The binder covers a largely helical surface of RelE, the mRNA-degrading endonuclease of an Actinomycetes RelBE toxin-antitoxin system, where exposed aliphatic side chains lie alongside glutamates. It is a 124-residue nanobody, numbered sequentially along its chain. All structures and outcomes here come from computational prediction, with nothing measured in the laboratory.

Target sequence: MSTPEHGHDEEQRQPYTLTLRRPARRALAEELPLEAAIAVGELLSGDLLTSPRRVGKRLYPPLDHLYSARRGEYRILYEINDHTRTVTVASIRHRRDAYHT

Starting design: EVQLLESGGGEVQPGGSLRLSCAASGFTFGNYIMSWYRQAPGKQREWVSIILVIGTAIYAESVKGRFTISRDNAKNTLYLQMSSLRAEDTAVYYCARWEKGRGGSYALLDNLYWGQGTLVTVKP

Folding the sequences together gives this model.
Amino acid sequence: MSTPEHGHDEEQRQPYTLTLRRPARRALAEELPLEAAIAVGELLSGDLLTSPRRVGKRLYPPLDHLYSARRGEYRILYEINDHTRTVTVASIRHRRDAYHT
Amino acid sequence: EVQLLESGGGEVQPGGSLRLSCAASGFTFGNYIMSWYRQAPGKQREWVSIILVIGTAIYAESVKGRFTISRDNAKNTLYLQMSSLRAEDTAVYYCARWEKGRGGSYALLDNLYWGQGTLVTVKP
Repeated sequence: MSTPEHGHDEEQRQPYTLTLRRPARRALAEELPLEAAIAVGELLSGDLLTSPRRVGKRLYPPLDHLYSARRGEYRILYEINDHTRTVTVASIRHRRDAYHT
Repeated sequence: EVQLLESGGGEVQPGGSLRLSCAASGFTFGNYIMSWYRQAPGKQREWVSIILVIGTAIYAESVKGRFTISRDNAKNTLYLQMSSLRAEDTAVYYCARWEKGRGGSYALLDNLYWGQGTLVTVKP
């Protein structure tokens, strides 16, 4: 079954493969509120893998091998390996510690 | 046509085990978040467990350590392995497919495609 709208299908490259480091796996399964875990999981299975550079922003040196994307109140830190076409999610953390923000 | 058909319910003694199955058809099973909910008589339907597209399983606190959700994408089947069952687990259990979308807890109930349910009774 094919799509009738070909203008947005830019499948010149395969989507990236997802890998989760232990802190990210633990966050999704045990730490995030259910609603947030679902929203983050949708990002991880979707847009993060098709357009990892568009959904997040590169961090500044010395952490410029990392990207950060946001879903709701949570920040997702990840690495992109174009050789293996793998996105590795290192952590998922609440944007906390803004006691007065 | 999307269909979700639960099975495996029945009567069990406290401390016992049951395995629920949900046979799915009419959609690409592996592309959807799948979940189990339950509804005891006179109570609101409540979330039990969710398995994400990426395979992560998440559980309500009341069932953690006792229930295991899993999916077999080749057989288009969702499972709930229940152990250490208690009288409070008595309910109709529903398989549910998540639609794309999210929001608060209320939105979870509004964006689900439900199965017919299977009754689990834990004898006193």

At the start, CDR2 supplies most of the interface, running from target L34 and I38 past L28 and A29 to L18, L44 and S45. Binder I33 (CDR1), W47 (framework) and W98 (CDR3) meet target E42, L34 and I38, respectively. Each design is compared with the parent, meaning the best design so far.

## Design 1: S105G

S105G in CDR3 leaves computed binding about the same, and the parent is kept. Neither serine nor glycine touches the target consistently, so the hydroxyl appears dispensable in this background.

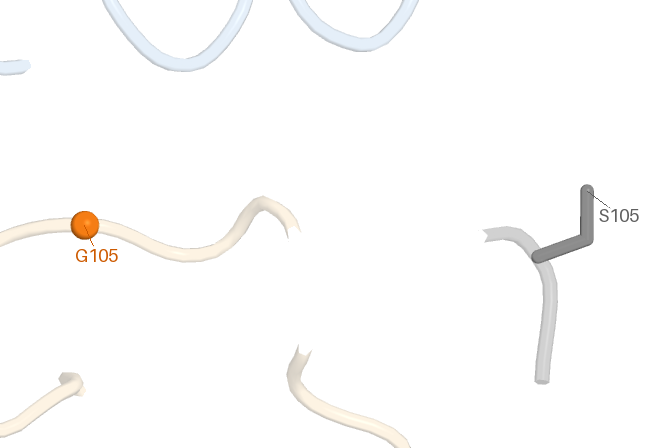
S105G, with the parent laid onto the new pose, is shown with the old side chain gray and the new residue orange; target residues, blue in other close-ups, are too distant to draw. In every panel, a dashed line is a polar contact in that particular model; the text follows the consensus of the predictions, so the two can differ.

## Design 2: I54L

The CDR2 mutation I54L is predicted to impair binding severely and is discarded. Isoleucine sits against target L18, L44 and S45, whereas the leucine variant cannot be placed reliably. Both are hydrophobic and equal in size, suggesting that shape matters here.

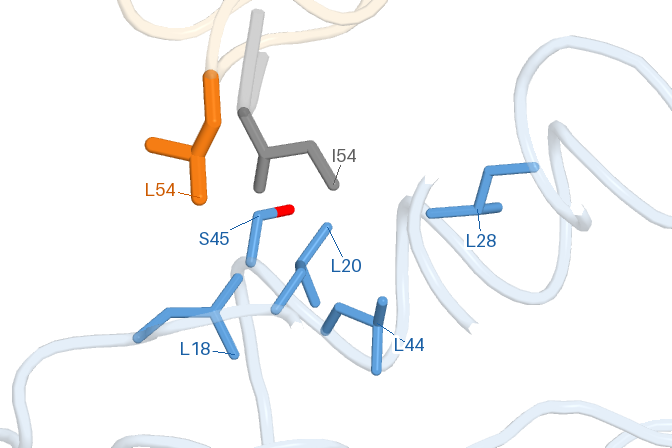
I54L, laid onto the parent's pose, with target L18, L20, L28, L44 and S45.

## Design 3: I58L

With I58L in CDR2, the modelled interaction is essentially unchanged, so isoleucine stays. Packing against target L34 gives way to glancing contact with L28, A29 and A37, while binder L52 and I54 gain target L28. These shifts may offset one another.

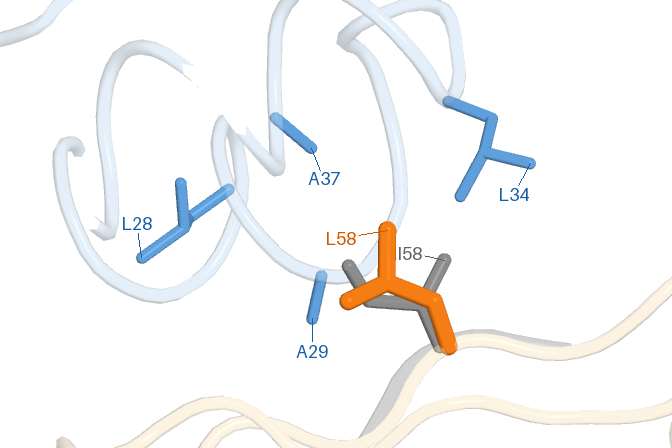
I58L beside target L28, A29, L34 and A37.

## Design 4: I54N

Computed binding goes down sharply with I54N, which is not retained. The parent's fit against target L18, L44 and S45 is replaced by an uncertain pose. A polar amide probably suits this leucine-lined site poorly.

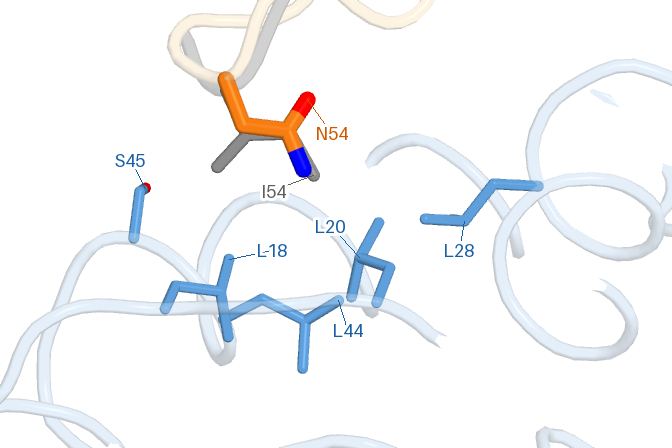
I54N, laid onto the parent's pose, with target L18, L20, L28, L44 and S45.

## Design 5: T56V and L108S

Together, T56V in CDR2 and L108S in CDR3 make the modelled interaction much stronger, giving a new parent. Valine keeps threonine's contacts with target L28 and A29 but swaps a hydroxyl for a methyl, plausibly a better match for this nonpolar patch. Serine gives up leucine's marginal contact with target I38. The two contributions cannot be separated.

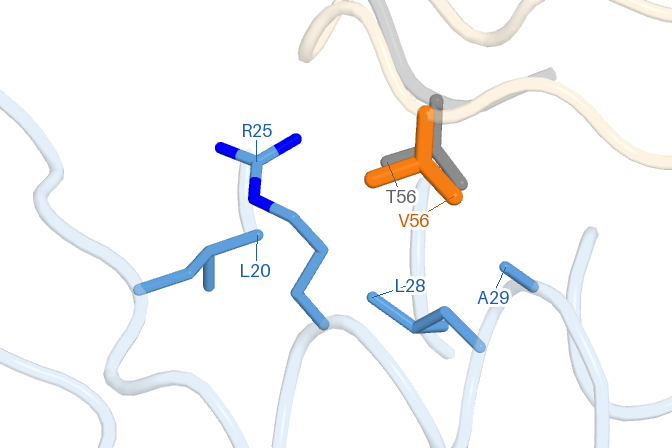
T56V beside target L20, R25, L28 and A29.

## Design 6: L52Y and I58W

The CDR2 pair L52Y and I58W greatly lowers computed binding and is dropped. In the parent, L52 rests on target I38 and I58 on target L34; the variant has no dependable placement. Either aromatic ring, or both, may crowd the target helix.

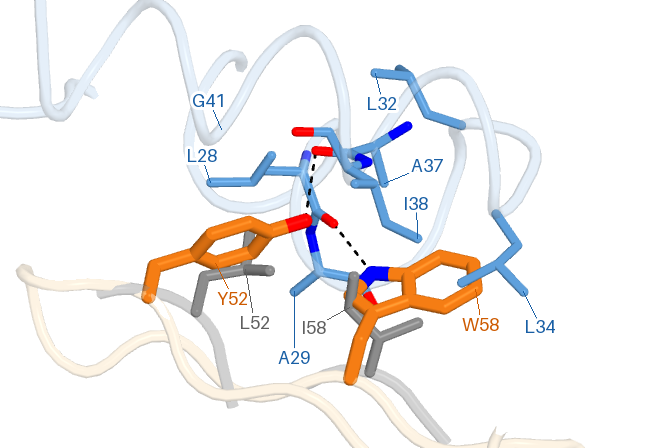
L52Y and I58W with target L28, A29, L32, L34, A37, I38 and G41.

## Design 7: R102Q and Y106P

R102Q and Y106P, both in CDR3, are predicted to improve binding and are carried forward. Q102 grazes target E42, where arginine has no stable contact. Position 106 shifts from target E42 to L34, and binder S105 gains a hydrogen bond to target E35. Proline may favor a better-fitting loop shape, although neither mutation is tested alone.

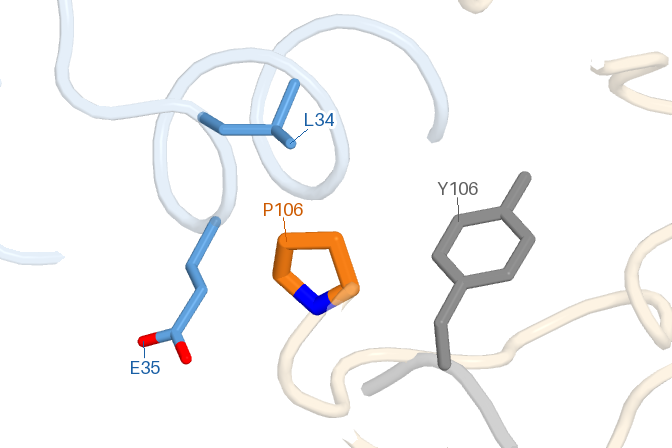
Y106P with target L34 and E35, the parent laid onto the new pose.

## Design 8: I54T and K100W

Combining I54T with K100W in CDR3 makes the modelled interaction far weaker, and the parent stands. I54 normally engages target L18, L44 and S45, while K100 has no regular partner; the variant's pose is unresolved. The smaller, more polar threonine is a plausible cause, given the other substitutions at 54, but tryptophan may contribute.

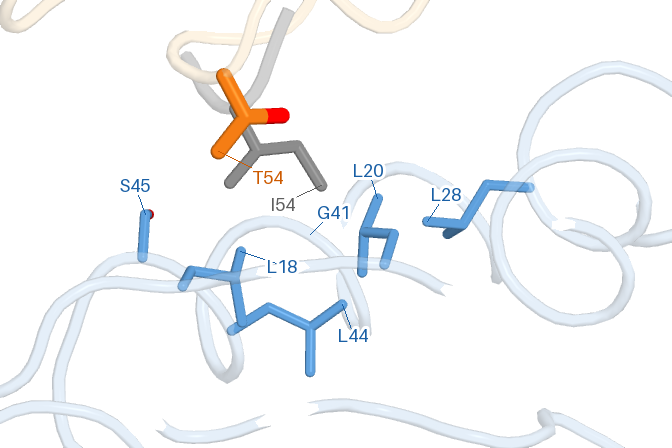
I54T, laid onto the parent's pose, with target L18, L20, L28, G41, L44 and S45.

## Design 9: G101H and G104E

With G101H and G104E in CDR3, computed binding falls steeply, and neither is kept. The glycines' light contacts with target E42 and E35, respectively, disappear. Binder S105 also loses its hydrogen bond to target E35, and P106 leaves target L34. The added side chains may distort the loop, and E104 could be repelled by target E35.

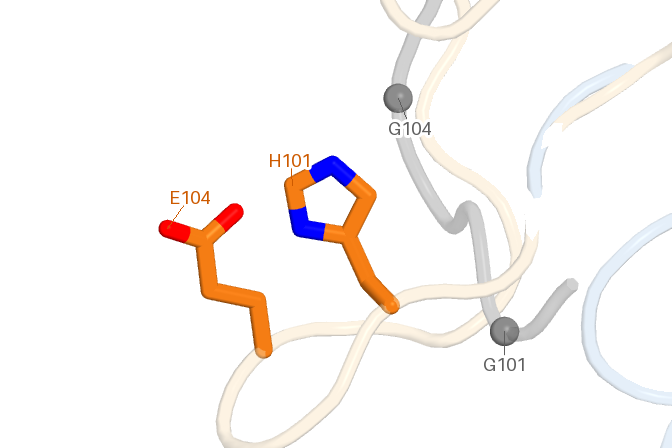
G101H and G104E, the parent laid onto the new pose, with no target residue near enough to draw.

## Design 10: G101D

G101D alone has little effect on predicted binding and is not adopted. Only the faint contact with target E42 is lost. Glycine is thus not required at 101, hinting that design 9 suffers from histidine specifically, from G104E, or from their combination.

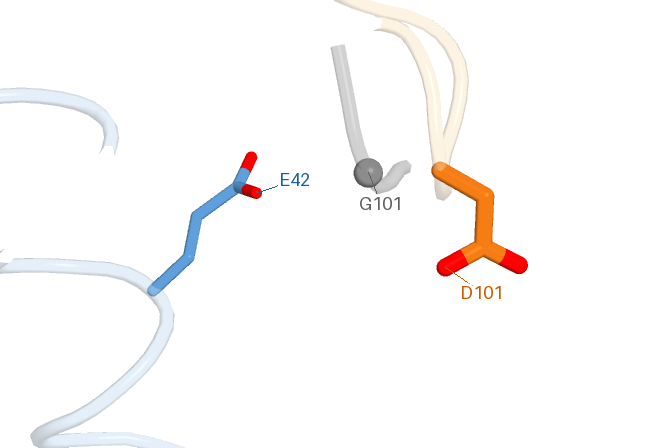
G101D near target E42.

## Design 11: V56L

The modelled interaction gets much weaker with V56L, so valine remains. Both side chains contact target R25, L28 and A29, and binder I33 and I50 even gain target E42 and I38, respectively. The contacts do not explain the drop, though the longer leucine may fit less comfortably.

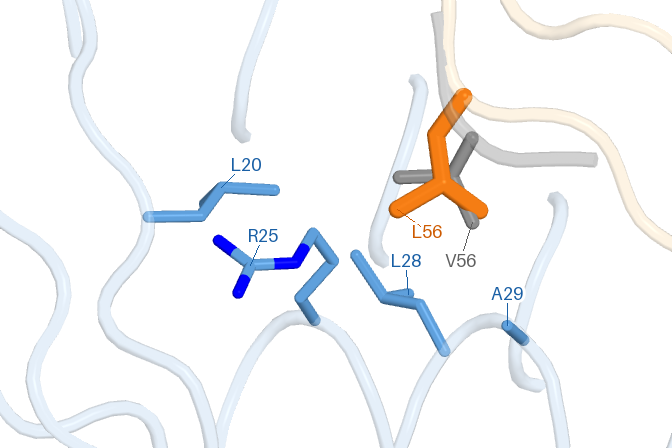
V56L beside target L20, R25, L28 and A29.

## Design 12: L52F

L52F is predicted to impair binding heavily and is set aside. Phenylalanine keeps leucine's contact with target I38 and extends to L28, A37 and G41, while binder I50 picks up target I38 and I58 reaches target A29. Broader contact does not account for the loss; the ring may be too bulky for close seating.

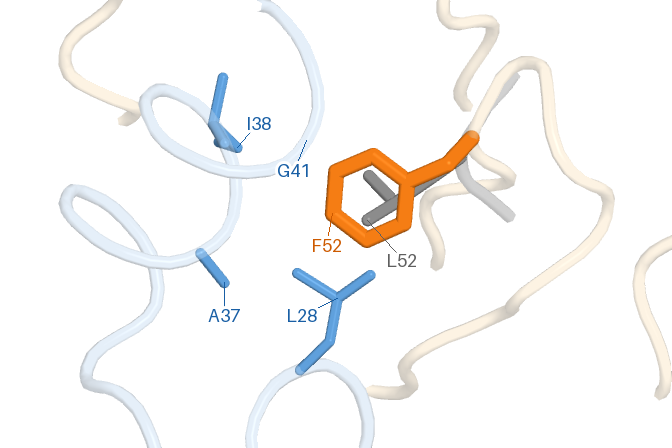
L52F among target L28, A37, I38 and G41.

## Design 13: V53Y and S105M

Pairing V53Y in CDR2 with S105M sends computed binding far down, leaving the parent in place. Tyrosine, like valine, lies against target S45. Methionine trades the hydrogen bond to target E35 for packing across L34, E35 and I38. Binder I50 moves from target L34 to I38, and P106 also loses L34. Methionine may displace these neighbors, but a cost from tyrosine cannot be excluded.

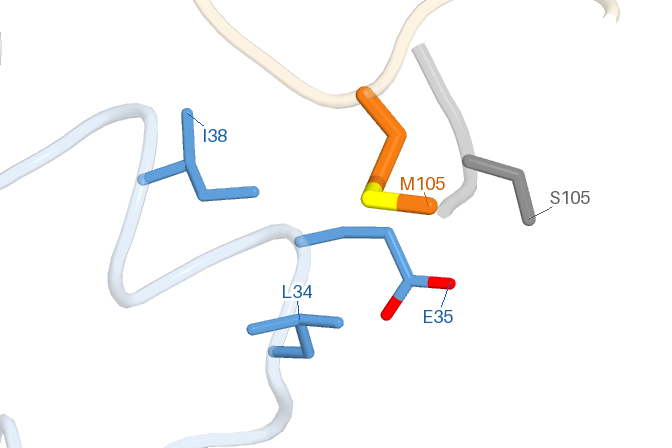
S105M beside target L34, E35 and I38.

## Design 14: W98L

Computed binding goes up with W98L in CDR3, and this design becomes the parent. Leucine preserves tryptophan's contact with target I38. Binder I33 gains target E42, I50 gains target I38, and P106 moves from target L34 to A39. The smaller side chain may let its surroundings settle closer to the helix. Binder S105 loses its hydrogen bond to target E35, so that bond appears nonessential.

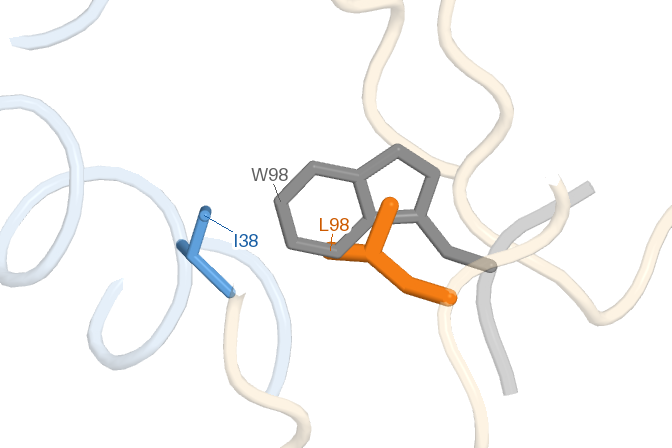
W98L next to target I38.

## Design 15: L52V and L109W

L52V with the CDR3 mutation L109W greatly weakens the modelled interaction, and both are rejected. Valine loses leucine's contact with target I38, while tryptophan keeps target I38 but gives up L34. At target E42, a backbone hydrogen bond from binder G101 appears and packing by I33 is lost. Too little reach at 52, too much bulk at 109, or both could be responsible.

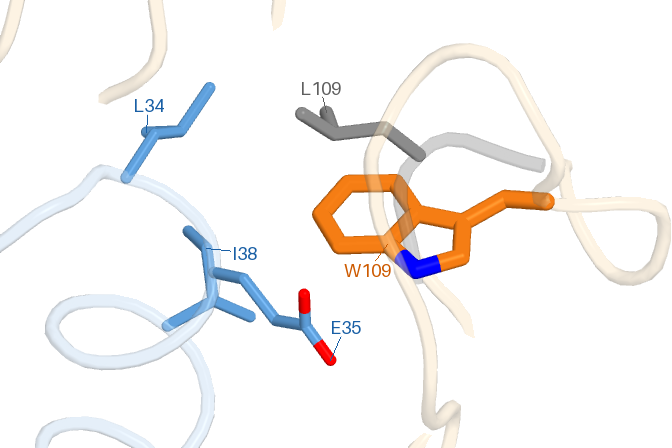
L109W beside target L34, E35 and I38.

## Design 16: V56Y

V56Y causes a large fall in computed binding and is not kept. Valine covers target L28 and A29, whereas tyrosine meets only R25. The ring probably cannot fit this patch, consistent with the result for leucine.

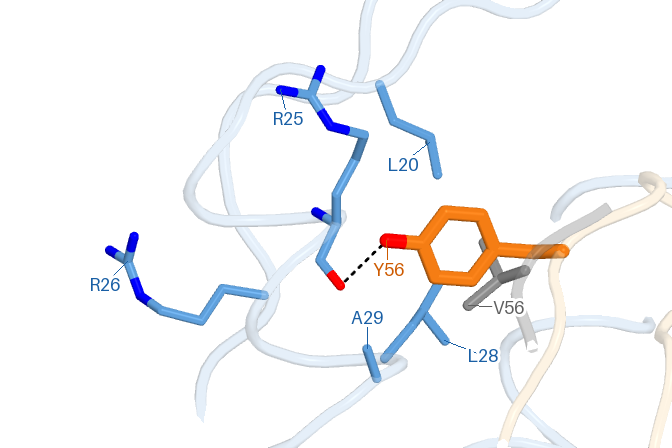
V56Y with target L20, R25, R26, L28 and A29.

## Final design and target preferences

Design 14 is the best overall, with predicted binding far above the start and a confidently modelled interface. It carries T56V, W98L, R102Q, Y106P and L108S.

Final sequence: EVQLLESGGGEVQPGGSLRLSCAASGFTFGNYIMSWYRQAPGKQREWVSIILVIGVAIYAESVKGRFTISRDNAKNTLYLQMSSLRAEDTAVYYCARLEKGQGGSPASLDNLYWGQGTLVTVKP

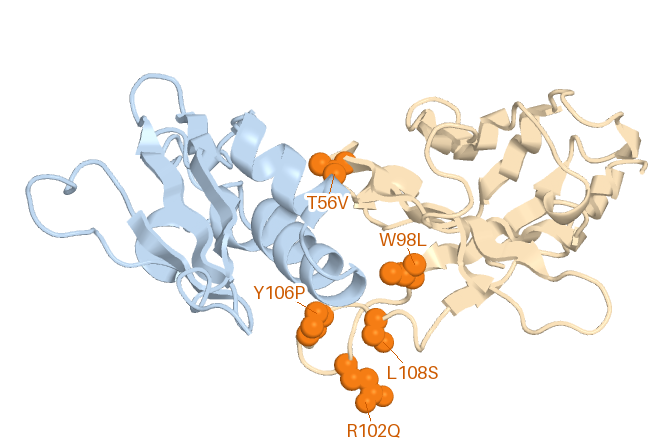
The final complex, with the target pale blue, the binder pale orange and side chains that differ from the start as orange spheres.

The predictions favor closely fitted aliphatic side chains, especially in CDR2: isoleucine at 54 against target L18, L44 and S45, compact valine at 56 against target L28 and A29, and leucine at 52 against target I38. Binder W47, I50, I58, L98 and L109 extend the hydrophobic cover over target L34 and I38, with leucine preferred to tryptophan at 98 and tolerated at 58. Around this core, V53 meets target S45, P106 meets target A39, and target E42 receives packing from I33 and a backbone hydrogen bond from A107.

The models disfavor a reshaped or polar side chain at 54, enlargement at 56 and aromatic rings in CDR2, although several rings are tested only in pairs. CDR3 tolerates S105G and G101D in the parents tested, but not G101H with G104E. Overall, predicted binding to this surface rewards well-matched shape over added bulk.